# Nanobody variants against an archaeal DUF167 domain-containing protein

Target, a DUF167 domain-containing protein from Archaea: MRLKIKIHPSSSQEKILKISECEFEVWIKEKPIDGKANDSLEKFLKNYFKSKVKVIHGFTSRNKIVEVED

Starting nanobody, numbered sequentially along the chain: QVQLVESGGGLVQAGDSLRLSCAASGRIPSDAIMGWFRQALGKEREFVAVILWRTDTTYYTDSVKGRFTISRDNAKNTVYLQMNSLKPEDTAVYYCARYDGGRPYIDVLKGDFDYWGQGTQVTVSS

This is the structural model for those sequences.
């Protein structure tokens, strides 16, 4: 399943706003440096979906596409 | 105590416009999410529109895109819903809702919000 994610890195809070079945906004505390935001996003979403999550597009963008394993 | 008061509802004809207002009783926090929901008679409450207070980012349910606009006046602690090209299917009680942050998971579709207004009736005749 592919999801559109807008990330807010360097946030004081970690939160997930579900807009639709495939569109989310995600706040993470990590800075957008050297893929750390992507790793933090994948871990946070893995806990939320209880499935493996991988960033597949937008590795250096705030607008990402992730794949959630079924 | 947070209070949300909706106004601007009424009876109109199909194709008409209405503007709903929702006044908050105090300062809306910068990390708040404000929204409009509606409930037609005999149906579940549904998401209409949300605005992220910090960024002015807006989202809409598909059936209102291009017709409805959510907006805000931060100085007045007020959120608006401009409703254009109204259809009979838009007939519902419209509720203002506020989420103040603090919870890590918010599902807009489920109406996972902290405070709700009493609602204002919008009736669109054909």
């Amino acid at each position: 399943m592919r999801l559109k994610i807008k990330i807010h890195p360097s946030s004081s809070q970690e939160k997930i706003l579900k807009i639709s079945e495939c569109e989310f906004e995600v706040w993470i505390k990590e800075k957008p440096i050297d893929g750390k935001a992507n790793d933090s996003l994948e871990k946070f979403l893995k806990n939320y979906f209880k499935s493996k999550v991988k960033v597949i597009h937008g590795f250096t963008s705030r607008n990402k596409i992730v794949e959630v394993e079924d | 105590q947070v209070q949300l008061v909706e106004s601007g509802g009424g009876l109109v004809q199909a194709g008409d416009s209405l503007r709903l207002s929702c006044a908050a009783s105090g300062r809306i926090p910068s990390d708040a999410i404000m929204g409009w929901f509606r409930q037609a008679l005999g149906k579940e409450r549904e998401f209409v529109a949300v605005i992220l207070w910090r960024t002015d980012t807006t989202y809409y349910t598909d059936s209102v895109k291009g017709r409805f606009t959510i907006s805000r006046d931060n100085a007045k602690n007020t959120v608006y819903l401009q409703m254009n090209s109204l259809k009979p299917e838009d007939t519902a009680v419209y509720y203002c809702a506020r989420y103040d942050g603090g919870r890590p998971y918010i599902d807009v579709l489920k109406g996972d919000f902290d405070y709700w207004g009493q609602g204002t009736q919008v009736t669109v005749s054909s």

All structures and binding effects described here were computed, and none was measured.

## 1. I106V

The I106V variant was expected to bind more weakly than the template (the best design so far, here the starting nanobody). Ile106, in CDR3, made backbone hydrogen bonds with target Ile16 and Lys18 and lay against Lys15 and Leu17, much like an added β-strand. Valine preserved the bonds and the Leu17 contact but no longer reached Lys15, a possible reason for the drop.

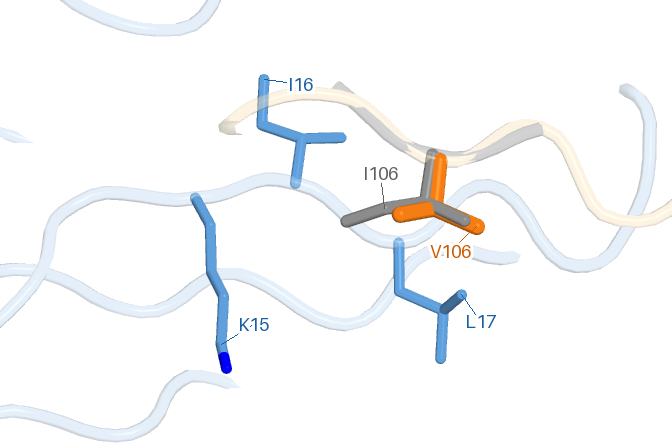
I106V near target Lys15, Ile16 and Leu17, with the old side chain in gray, the new one in orange and target residues in blue. Each close-up shows one of several predicted models, with close polar atoms joined by dashes; the text counts only contacts that most of the models share.

## 2. P104R

The predicted effect of P104R on binding was favorable. Pro104, in CDR3, had offered only a backbone hydrogen bond to target Ile16. Arginine retained it, formed a salt bridge with target Glu14 and rested against Phe44. Its long aliphatic stem and charged tip probably suited a spot where an aromatic ring and a carboxylate lay close together. This variant became the template.

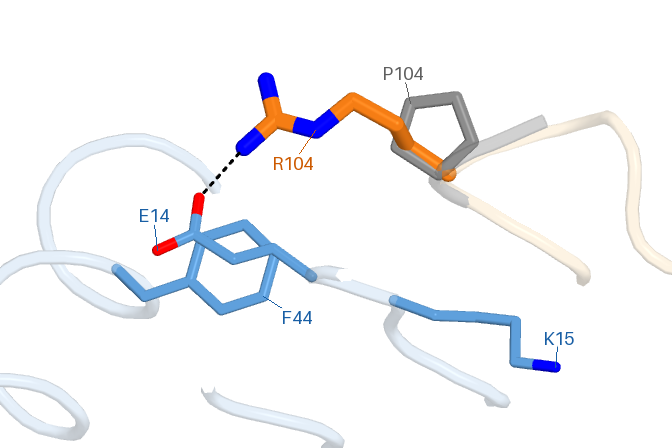
P104R with target Glu14, Lys15 and Phe44.

## 3. G101D/Y105E

With G101D/Y105E, the binder likely ranked below the template. In CDR3, Gly101 had grazed target Gln13, whereas aspartate found no stable partner. Tyr105 had nestled against target Ile16, Phe44 and Tyr48, and glutamate lost Phe44. Binder Arg104 gained contacts with target Glu14 and Lys15, while Ile106 let go of Lys15. A carboxylate seemed ill suited to that hydrophobic patch, although either mutation could have been responsible.

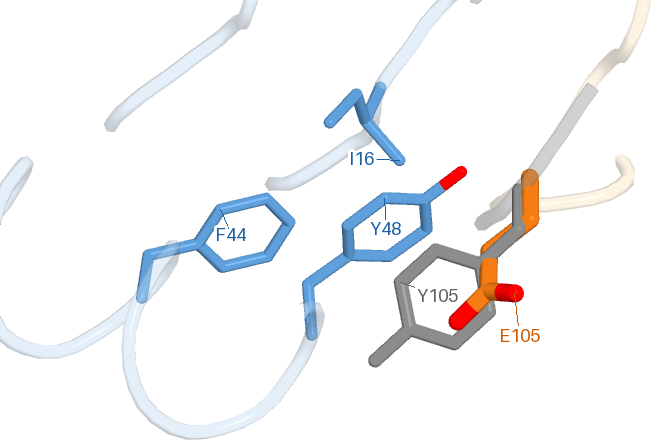
Y105E with target Ile16, Phe44 and Tyr48.

## 4. Y99E/D107N

Predicted affinity rose with Y99E/D107N, and both CDR3 mutations were carried forward. Tyr99 had only brushed target Lys15, and glutamate made no persistent contact. Asn107 still leaned on target Lys18 but lacked the salt bridge that aspartate had made. These contacts did not explain the gain, and neither mutation could be credited separately.

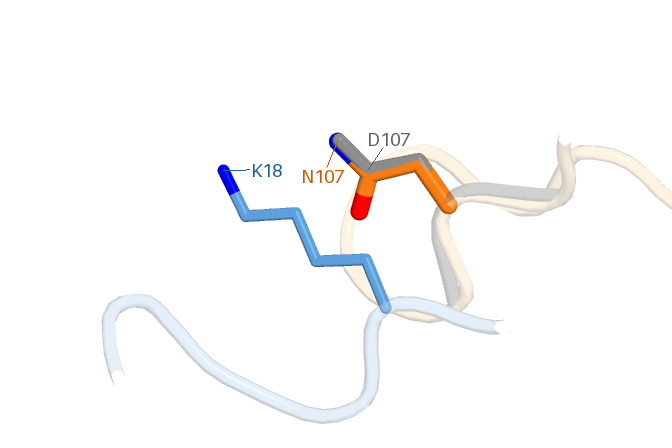
D107N beside target Lys18.

## 5. I106M/L109Y

One would have expected I106M/L109Y to bind far more weakly than the template. Met106 kept the backbone bonds and the contact with target Leu17, but not that with Lys15. Further along CDR3, Leu109 had covered target Ile19 and Ser20, while tyrosine left both and merely skimmed Lys18. That lost packing, or the loss of a strand-favoring β-branched residue at 106, may have contributed.

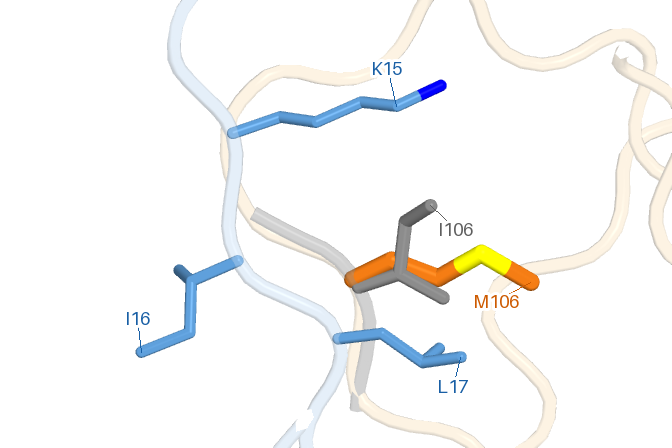
I106M with target Lys15, Ile16 and Leu17.

## 6. I33P

I33P had an unfavorable effect on predicted binding. Ile33, in CDR1, had packed against target Leu17, which the shorter proline hardly reached, and binder Asn107 also lost its hold on target Lys18. Target Lys15 gained a salt bridge from binder Glu99 and a backbone hydrogen bond from Arg103, but these apparently did not offset the poorer packing or proline's constraint on the backbone.

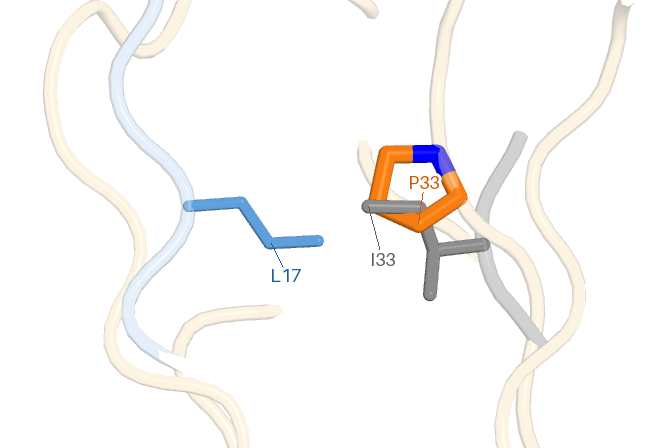
I33P beside target Leu17.

## 7. Y59F

With Y59F, the binder was predicted to rank alongside the template, which was retained. Tyr59, in CDR2, lay across target Ile19, Glu23 and Glu25 and hydrogen-bonded to Glu25. Phenylalanine gave up that bond and the Glu23 contact while staying against Ile19 and Glu25. The hydroxyl therefore seemed to add little, perhaps because water could serve the carboxylate equally well.

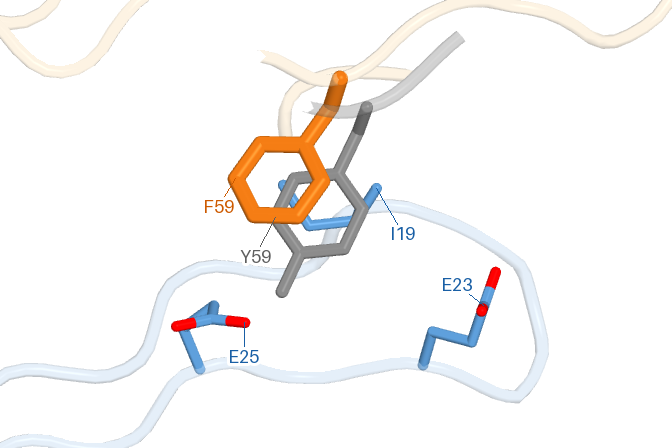
Y59F with target Ile19, Glu23 and Glu25.

## 8. V108E

Predicted affinity fell sharply with V108E. Val108, in CDR3, had sat against target Leu17 and Ile19 while its backbone paired with Lys18. The variant could not be placed on the target with confidence, so its contacts were unknown. Burying a charge between these aliphatic side chains would presumably have been costly.

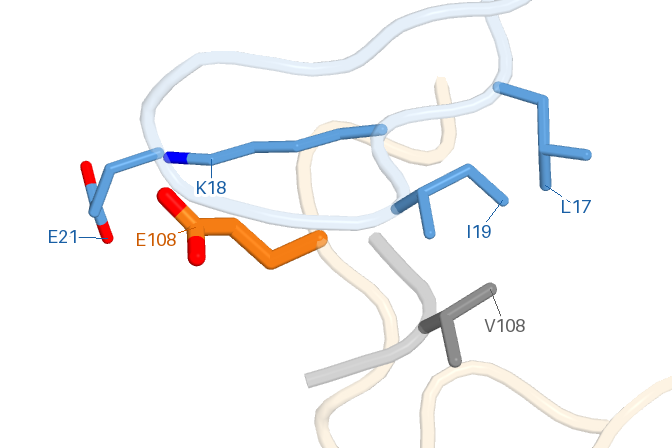
V108E, laid onto the earlier design's pose, with target Leu17, Lys18, Ile19 and Glu21.

## 9. R103Y

The R103Y variant was expected to bind much more weakly than the template. Arginine and tyrosine at this CDR3 position each made only glancing contact with target Lys15, so the contacts left the large drop unexplained. An effect on loop conformation or overall charge was conceivable.

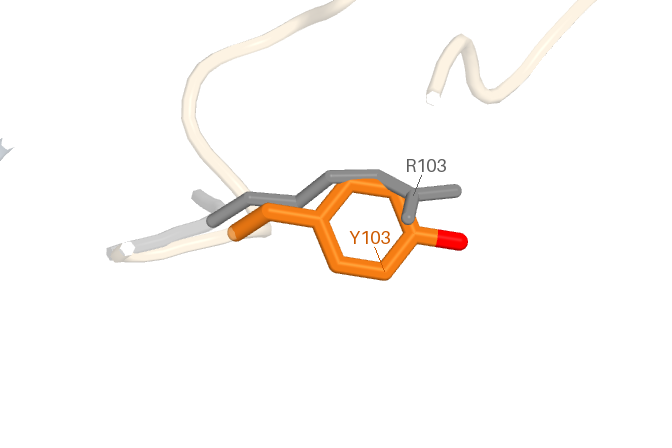
R103Y, with no target residue close enough to be drawn.

## 10. I106V

On the current template, I106V was favorable for predicted binding, and it was kept. As in variant 1, valine preserved the backbone bonds and the contact with target Leu17 while releasing Lys15. This time, binder Glu99 formed a salt bridge with Lys15 and Arg103 made a backbone hydrogen bond to it. The smaller side chain may have left the lysine free to meet a glutamate that the starting design had lacked, which would account for the opposite outcomes.

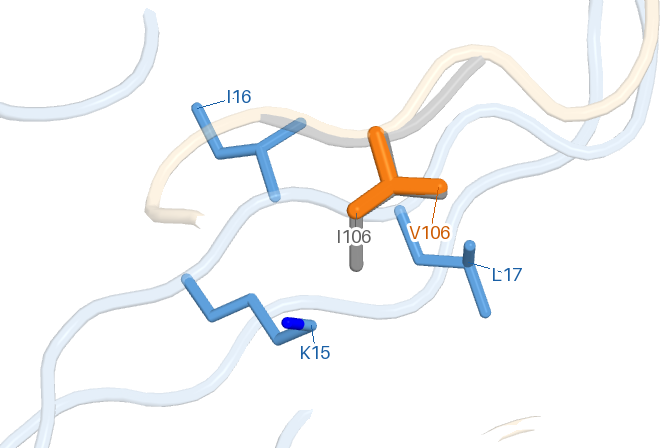
I106V in the later background, with target Lys15, Ile16 and Leu17.

## 11. V108Q

With V108Q, the binder likely ranked far below the template. Valine had provided packing against target Leu17 and Ile19 and backbone pairing with Lys18, and glutamine, like glutamate, yielded no reliable model of the complex. Because glutamine is neutral, charge alone could not explain both results. The position more probably needed a compact, nonpolar side chain.

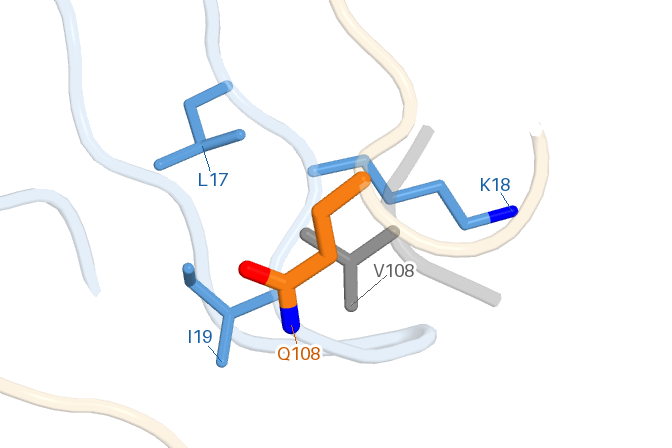
V108Q with target Leu17, Lys18 and Ile19.

## 12. G101D

G101D, now on its own, lowered predicted affinity. Binder Gly101 had lightly touched target Gln13 and Lys15, while aspartate engaged nothing consistently, despite the nearby lysine. Glycine may have allowed a CDR3 conformation that was harder to adopt with a side chain. This mutation could thus have contributed to the decline in variant 3.

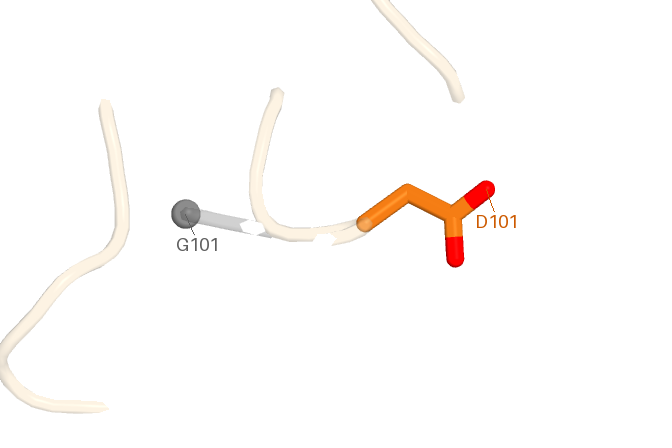
G101D, with the old binder laid onto the new pose and no target residue near enough to be drawn.

## 13. T57W

One would have expected much weaker binding from T57W than from the template. Thr57, in CDR2, had sat at the fringe of target Lys6 and Glu25. Tryptophan spread over target His8, Leu17, Glu25 and Trp27, but binder Leu52 lost Leu17, and Tyr59 lost both its Glu23 contact and its hydrogen bond to Glu25. The bulky indole appeared to win its contacts by displacing its neighbors.

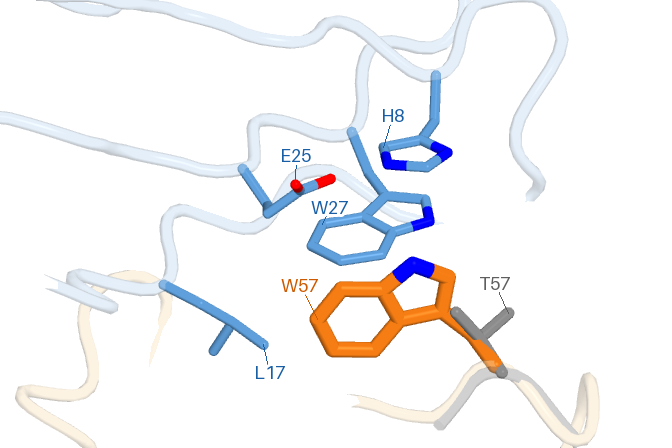
T57W, with the old binder laid onto the new pose, among target His8, Leu17, Glu25 and Trp27.

## 14. T57V/E99W

The modelled effect of T57V/E99W on binding was unfavorable. Val57 remained as peripheral as threonine, while Trp99 traded the salt bridge with target Lys15 for packing against Lys15, Ile16, Leu17 and Trp27. Binder Asp31, Ile33 and Leu52 picked up contacts, but Leu52 lost target Leu17, Tyr59 lost Glu23, and Arg103 lost its bond to Lys15. The added surface perhaps failed to repay these losses, though the two mutations were not tested apart.

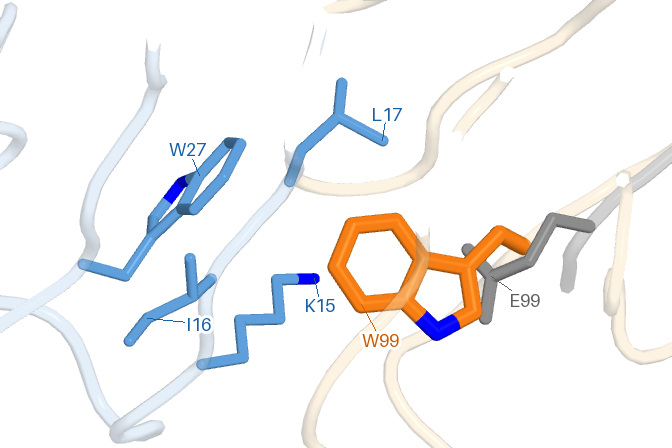
E99W with target Lys15, Ile16, Leu17 and Trp27.

## 15. V106Y

With V106Y, the binder was predicted to fall well below the template. Tyrosine kept valine's backbone bonds and its contact with target Leu17. However, binder Glu99 and Arg103 lost their bonds to target Lys15, and Val108 slipped off Ile19. New contacts from binder Leu52 to target Glu25 and from Thr57 to Lys6 did not compensate. The ring probably crowded the arrangement that valine had permitted.

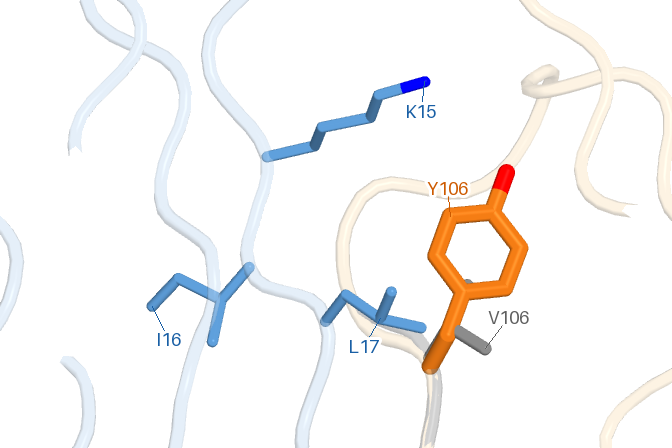
V106Y with target Lys15, Ile16 and Leu17.

## 16. V50F

Predicted affinity declined with V50F. Val50, in CDR2, had no lasting contact with the target. Phenylalanine reached target Leu17 and Ile19, but binder Leu52 parted from Leu17. Although the ring matched the hydrophobic surface chemically, it seemed to compete for space that was already well filled.

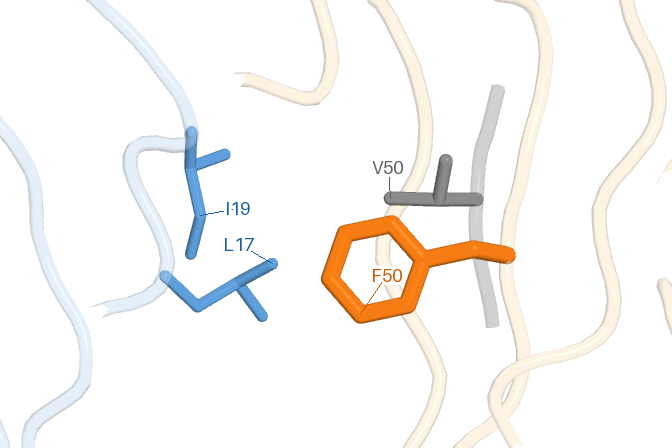
V50F with target Leu17 and Ile19.

## 17. R103W

The R103W variant was expected to bind far less tightly than the template. Tryptophan maintained arginine's backbone hydrogen bond to target Lys15, and the only loss was binder Leu52's contact with target Leu17, which hardly explained so large a drop. Together with R103Y, this suggested that the loop preferred a flexible, charged side chain to an aromatic one here.

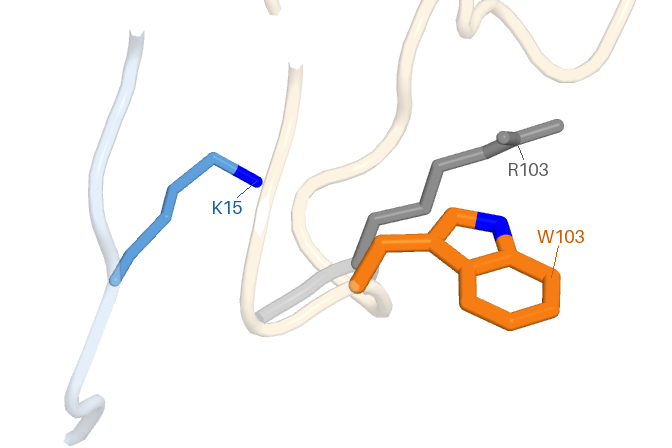
R103W beside target Lys15.

## 18. G101S/N107L

G101S/N107L had a strongly unfavorable effect on predicted binding. Ser101 lost glycine's faint contacts with target Gln13 and Lys15, and Leu107 lay against Lys18 as asparagine had. Binder Leu109 came away from target Ile19 and Ser20, while Leu52 gained Glu25 and Thr57 bonded to Lys6. Either mutation might have shifted CDR3, and the loss of packing at 109 echoed variant 5.

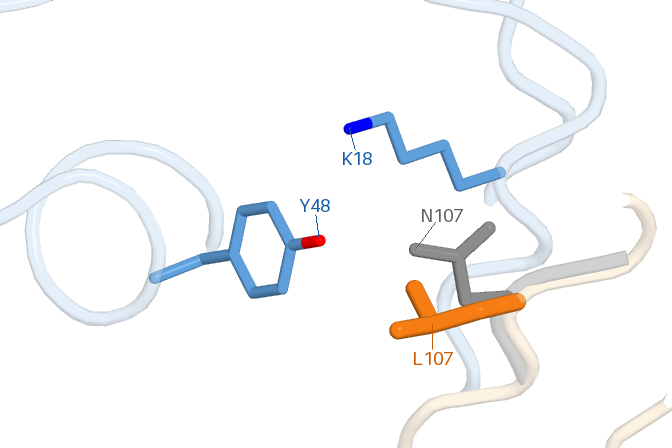
N107L with target Lys18 and Tyr48.

## 19. D31G/L52N

With D31G/L52N, the binder likely ranked below the template. In CDR1, glycine removed Asp31's marginal contact with target Gln13. In CDR2, Leu52 had lain against target Leu17 and Trp27, whereas asparagine only grazed Trp27. Putting a polar amide on this hydrophobic surface was the more plausible cause, but the pairing left that unproven.

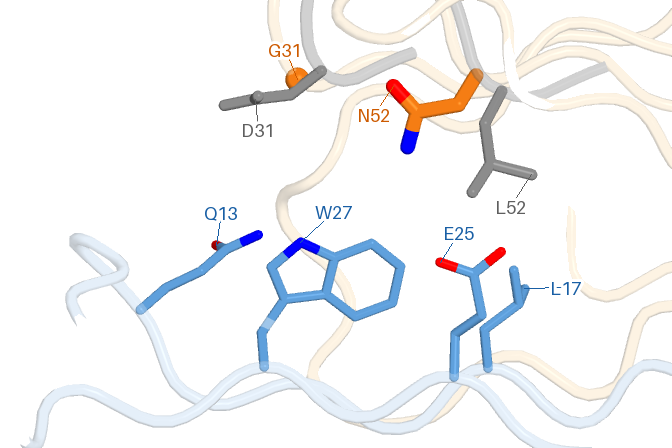
L52N and D31G with target Gln13, Leu17, Glu25 and Trp27.

## What the predictions favored

The best design came from variant 10 and carried Y99E/P104R/I106V/D107N. It was predicted to bind far better than the starting nanobody, with a confidently modelled interface.

Final nanobody: QVQLVESGGGLVQAGDSLRLSCAASGRIPSDAIMGWFRQALGKEREFVAVILWRTDTTYYTDSVKGRFTISRDNAKNTVYLQMNSLKPEDTAVYYCAREDGGRRYVNVLKGDFDYWGQGTQVTVSS

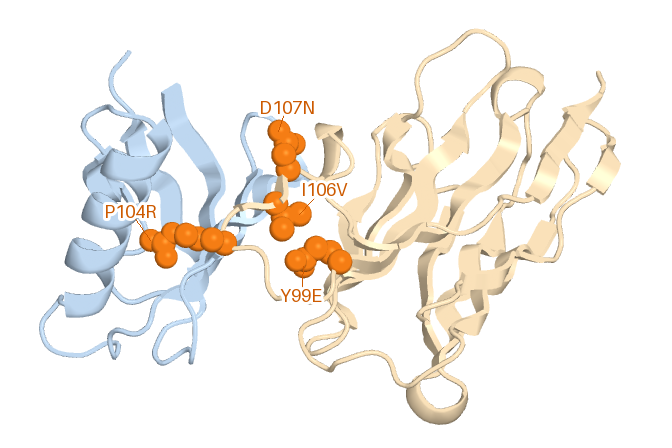
The final complex, with the target in pale blue, the binder in pale orange and the side chains that differ from the start as orange spheres.

The predictions favored a CDR3 that paired its backbone with target Ile16 and Lys18 through binder positions 104, 106 and 108. Valine suited 108, against target Leu17 and Ile19, and also 106 once Glu99 was available to meet target Lys15. Arginine at 104 reached target Glu14 and Phe44. The best design also kept Tyr105 on the patch formed by target Ile16, Phe44 and Tyr48, and Leu109 over Ile19 and Ser20, though these were changed only in double mutants. Asparagine served at 107 without a salt bridge.

Around this strand, the models favored aliphatic residues at binder positions 33 and 52 to cover target Leu17, tyrosine or phenylalanine at 59, glycine at 101 and arginine at 103. They argued against polar side chains at 108, proline at 33, and aromatic bulk at 50, 57, 103, 106 and probably 99. This target appeared to want compact packing along its strand with complementary charges at Glu14 and Lys15, and larger side chains that added contacts tended to dislodge those already in place.